Variants of a minibinder against a Streptomyces DUF2797 domain-containing protein

The binder covers a surface of the target, a DUF2797 domain-containing protein from Streptomyces, that is built mainly from β-strands and bordered by loops and short helical segments. It offers exposed backbone for hydrogen bonding, a patch of leucines and valines, and several charged side chains. All structures and outcomes described here are computed predictions, plausible but untested by experiment.

Target sequence: MRGHPCPVRGVLDSRTTGGLCAECGRLDRMASIAADTLSDDPRVFRVYLAWFGPGLVKVGITAEERGGTRLLEQGAVAYTWLGRGALMAARRTEAVLGAALGLPDRIPYAAKRAARGHLPGPGARRSAVEALYGDAVRVGGWGETLERLPLDVQDRGEVFGLLRLGRLDGVVRALAAGCVVRGTLLAVAGPDLHLRLPEGRHVVLDSRLVAGWELVRAGAGDGPEPAVEPVGAEEQDGLF

Starting binder sequence: MKKEDKIIFDMKLVGKGPNLDVGKFYELVDKAYAADDEELKKIVKEMKREYSKVGIDVIPPSEMN

In the 65-residue starting design, the first strand makes backbone hydrogen bonds with two target segments, G178 to L185 and E214 to A218. The first helix lies against target V159, V188 and S207, and the second reaches target L215 and R217. Each design is made from, and ranked against, the best one so far, called the parent.

With K12F, the binder's predicted hold on the target loosens sharply. In the parent, this first-strand lysine lies against target G178, V180, V216 and A218, pairs its backbone with V216 and forms a salt bridge with D222. The variant cannot be placed reliably on the target, so its contacts are unknown. The wide, rigid ring may fit poorly in a space occupied by a flexible chain.

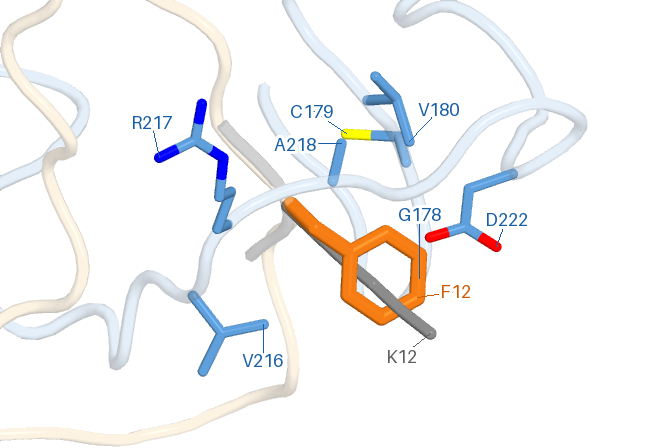
Binder mutation K12F, with the old side chain in gray, the new one in orange and target residues, including V180, V216 and D222, in blue. Dashes in these pictures mark polar contacts in a single prediction; the description keeps to bonds found in a majority of the models.

The design combining V14F, F25M and Y26L is predicted to bind far worse than the parent. Binder V14, on the first strand, rests on target E214 and V216. In the first helix, F25 only grazes target L193, while Y26 contacts V188 and L193 and hydrogen-bonds to the backbone of G190 and P191. No dependable complex emerges, and the loss cannot be assigned to any one mutation.

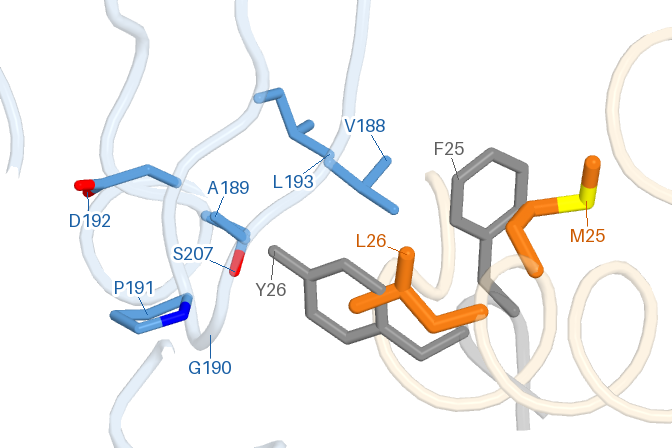
Y26L and F25M, overlaid on the parent's pose, near target V188, G190, P191 and L193.

V22I leaves predicted affinity about where it was. The valine, in the first helix, sits against target S207, whereas the larger isoleucine only brushes it. The extra methyl group appears to find nothing useful to fill, and the parent is retained.

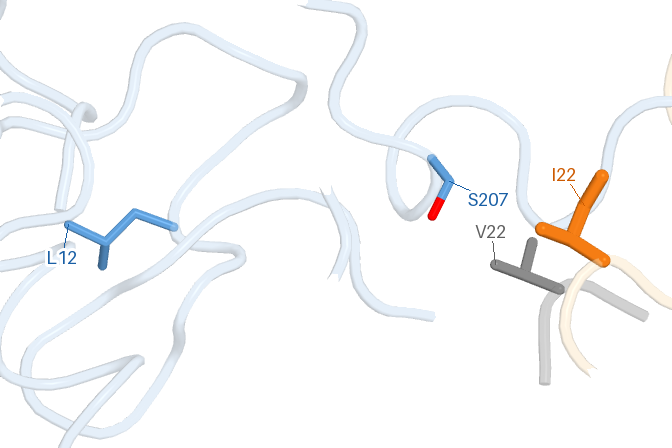
V22I beside target L12 and S207.

With K2S, S52E and M64E, the modelled grip is much looser than before. Binder K2 and M64 lie in loops without lasting target contact, but S52, in the second helix, hydrogen-bonds to target R217. S52E is therefore the likeliest cause, although it is not tested alone and the variant's pose is uncertain. Glutamate complements arginine in charge, yet may be too long for the close approach that serine allows.

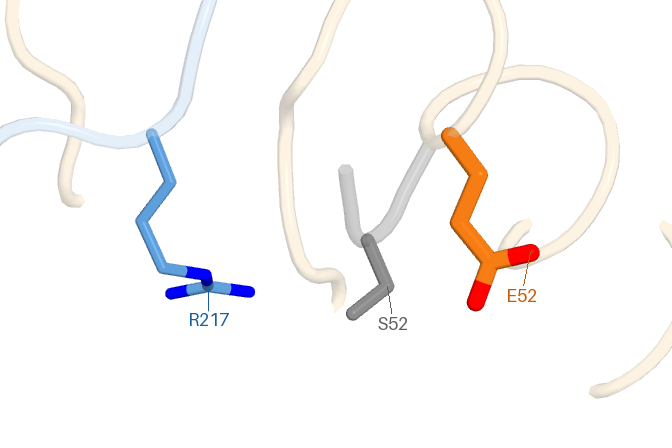
S52E, overlaid on the parent's pose, beside target R217.

The computed effect of D10W on binding is strongly unfavorable. The parent's aspartate, in the first strand, forms a salt bridge with target R182 and a backbone hydrogen bond with A218. Tryptophan removes the charge and adds considerable bulk. Either could matter, and there is no trustworthy pose to distinguish them.

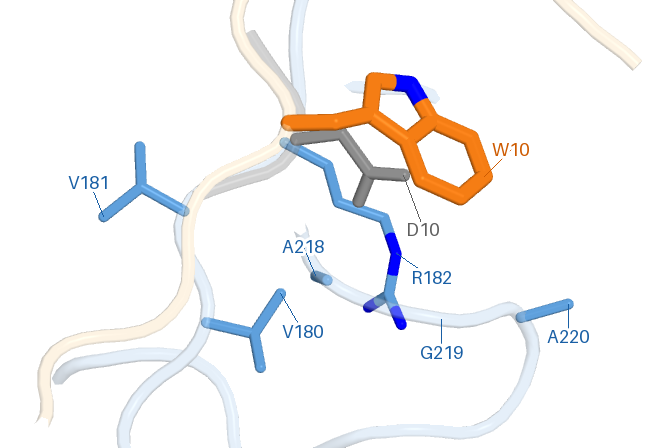
D10W near target V180, R182 and A218.

Once F9T, K16M and Y26M are introduced, the design is expected to be a far weaker binder. Binder F9 reaches from the first strand onto target L185, L193 and L195, and Y26 covers the neighboring surface at V188 and P191. K16, in a loop, hardly meets target G212 and E214. The new contacts cannot be established. A small, polar threonine probably covers the leucines poorly, but the other mutations may contribute.

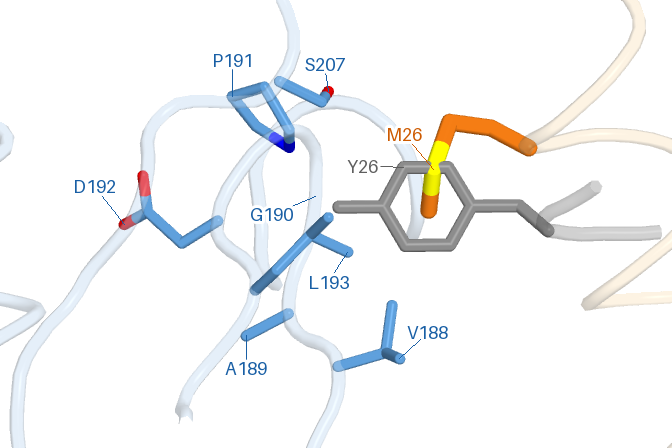
Y26M near target V188, G190, P191 and L193.

With F9Q and K16M, the predicted hold loosens greatly, and no well-defined complex results. Binder Y26 is intact here, so this loss does not require a change there. Because K16 is peripheral, the simplest inference is that polar glutamine cannot replace phenylalanine on the target's leucine cluster. Both designs that alter F9 also carry K16M, however, so its role remains open.

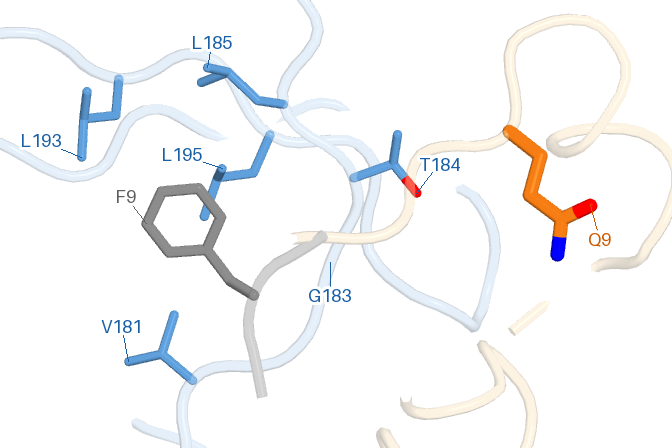
F9Q, overlaid on the parent's pose, among target L185, L193 and L195.

Compared with the parent, the design carrying F25V and D30F has far worse computed binding. Both positions are in the first helix, where F25 makes only glancing contact with target L193 and D30 forms a salt bridge with target R156. Shrinking F25 might disturb the binder's own packing, or phenylalanine might fit badly at position 30. Without a reliable pose, the contacts do not settle this.

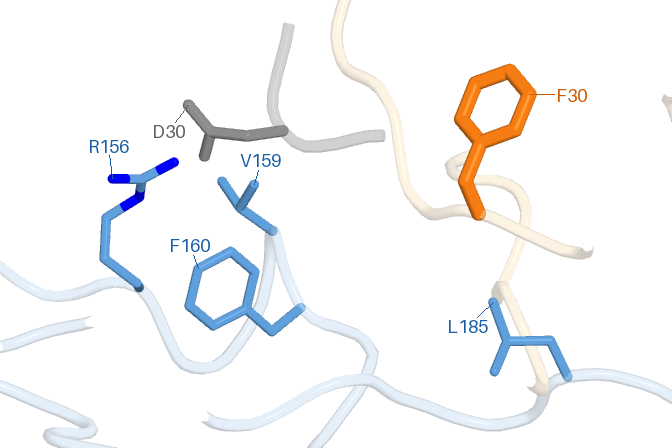
D30F, overlaid on the parent's pose, near target R156, V159 and F160.

Y26I raises predicted affinity by a large margin, and this design becomes the parent. Isoleucine gives up the tyrosine's hydrogen bonds to the backbone of target G190 and P191 but still lies against V188, P191 and L193. Elsewhere, binder F9 gains contact with target V181, binder V22 with target V210, and binder V29 with target V188. A compact hydrophobic side chain may let the helix settle more closely, outweighing the lost bonds. Leucine and methionine appear here only alongside other mutations, so it is unclear whether they could do the same.

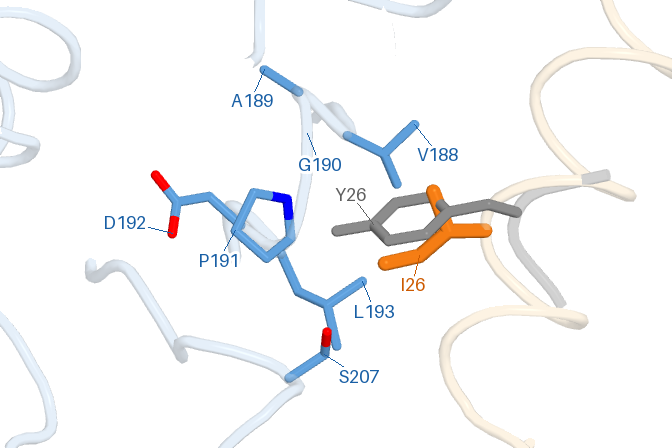
Y26I beside target V188, G190, P191 and L193.

The D10L design's expected grip is far looser than that of the new parent, and its position on the target is unresolved. Leucine is much closer in size to aspartate than tryptophan is, but it likewise cannot form the salt bridge with target R182. Together, the two single mutations suggest that losing the charge matters more than adding bulk.

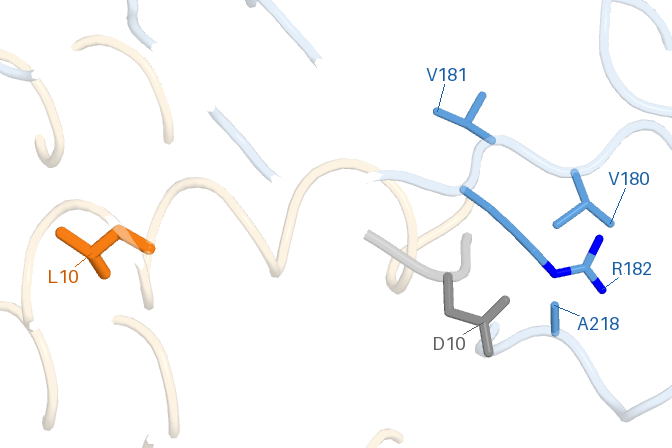
D10L, overlaid on the parent's pose, near target V180, R182 and A218.

The combined effect of M11I, N19D and Y33W on predicted binding is roughly neutral. In the first strand, I11 preserves the methionine's contacts with target V181 and L215. In the following loop, D19 stays against target A211 and G212 and adds a hydrogen bond to the G212 backbone. In the first helix, W33 keeps target V159 and F160 and reaches A187, but loses the tyrosine's hydrogen bond to the E158 backbone. Small gains and losses may cancel, and none of these mutations is carried forward.

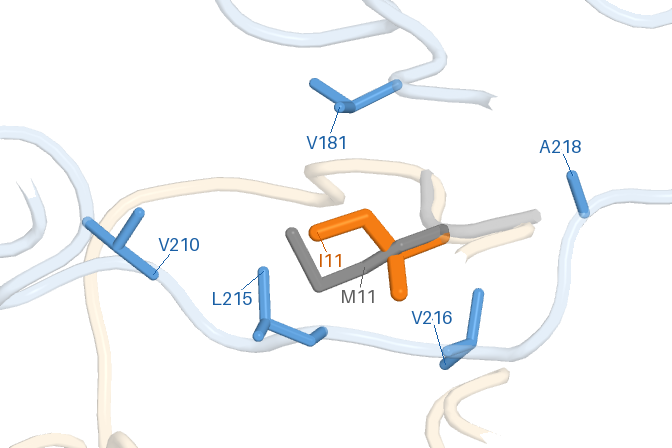
M11I near target V181, V210 and L215.

Once K12E and S52D are in place, the binder is predicted to be much weaker, with no credible bound pose. K12E turns the salt bridge with target D222 into a likely repulsion. S52D puts a carboxylate where serine hydrogen-bonds to target R217. Either could be responsible, though both designs with an acidic residue at position 52 fare badly.

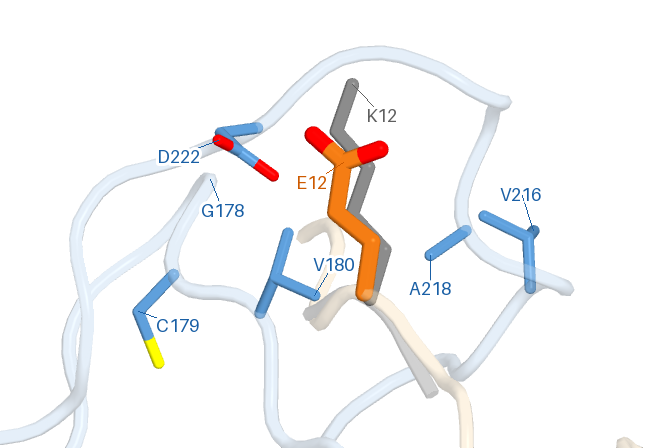
K12E near target V180, V216 and D222.

With E4Y and D30H, the modelled hold tightens, and both mutations pass into the parent. Binder position 4, in a loop, has no persistent target contact before or after. H30 trades the salt bridge with target R156 for packing against V159, F160 and V188, plus a hydrogen bond to the V188 backbone. Binder Y33 also gains target G161, while the contacts of binder V22 with V210 and binder I26 with P191 lapse. D30H is the probable source of the gain, although it is not isolated. Histidine can both cover nonpolar surface and hydrogen-bond, whereas the phenylalanine tried earlier offers only the former.

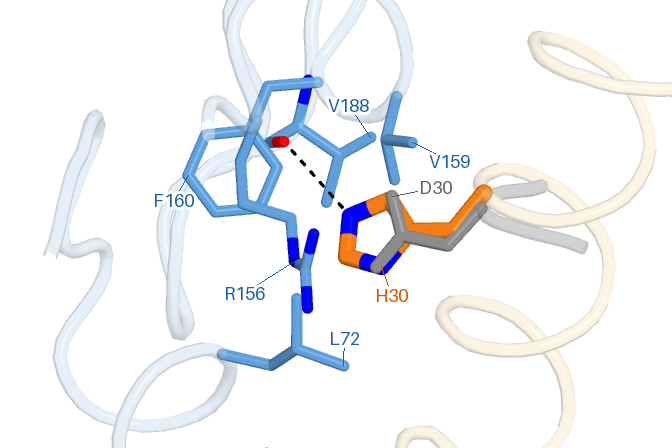
D30H among target R156, V159, F160 and V188.

The design with I7M and K12I is predicted to bind about as well as the parent. In the first strand, M7 keeps the backbone pairing and packing with target L185. I12 loses the salt bridge with target D222 but retains the lysine's other contacts. That bridge thus seems dispensable, at least in this combination, which points to shape as the difficulty with K12F. The parent stays as it is.

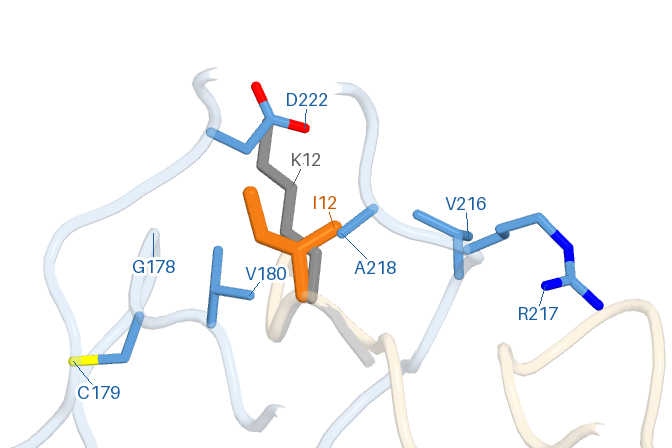
K12I beside target G178, V180, V216, A218 and D222.

Together, I8V, G17R and Y33F raise predicted affinity, and all are kept. Binder position 8 remains at the fringe of target G183 and T184. R17 loses the glycine's backbone hydrogen bond with target G212 and only skims W213 and E214. In the same loop, however, binder P18 now meets G212, and binder N19 leaves G212 to contact E214 and hydrogen-bond to the L215 backbone. F33 stays on target V159, F160 and G161 and adds A187. The gain may come from the rearranged loop, the more hydrophobic ring, or both.

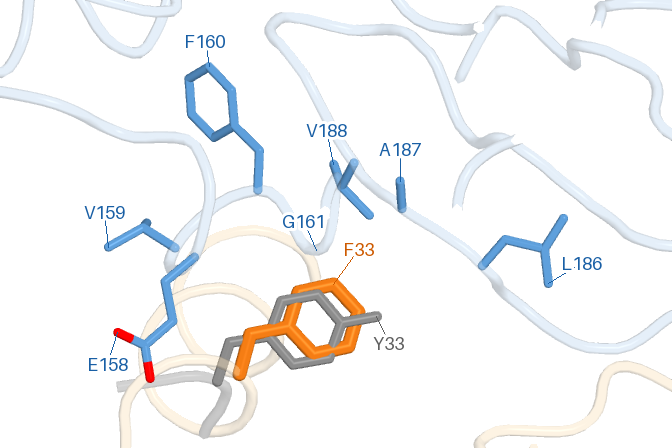
Y33F near target V159, F160, G161 and A187.

This last design is the best of the series. It carries E4Y, I8V, G17R, Y26I, D30H and Y33F, has a confidently modelled interface, and is predicted to bind far better than the starting design.

Final binder sequence: MKKYDKIVFDMKLVGKRPNLDVGKFIELVHKAFAADDEELKKIVKEMKREYSKVGIDVIPPSEMN

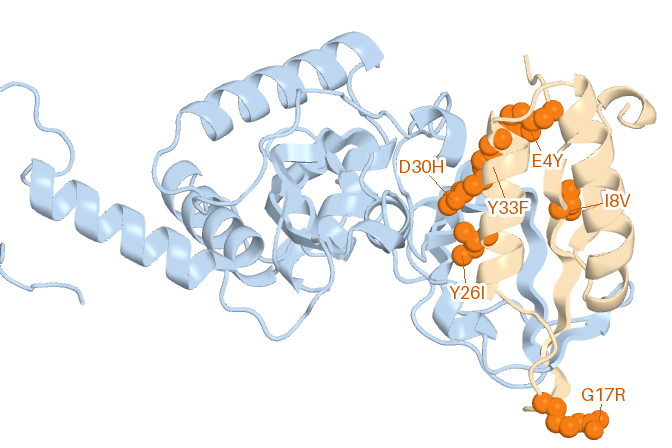
The final complex, with the target in pale blue, the binder in pale orange and side chains that differ from the start as orange spheres.

The predictions favor a binder whose first strand, from I7 to G15, pairs with the target's exposed backbone. Along it, the clearest preference is for aspartate at position 10, opposite target R182. Phenylalanine at 9 appears to suit the target's leucine cluster, and nonpolar residues at 7, 11, 13 and 14 complete the packing. Position 12 accommodates lysine or isoleucine. On the first helix, the favored face has a compact isoleucine at 26 against target V188 and, on evidence from combined mutations, histidine at 30 and an aromatic ring at 33 over target V159 and F160. Serine at 52 maintains the hydrogen bonds to target R217.

The predictions argue against hydrophobic replacements at binder position 10, phenylalanine at 12 and tyrosine at 26. Less certainly, because these mutations come only in combinations, they also disfavor polar residues at 9, phenylalanine at 30 and acidic residues at 12 or 52.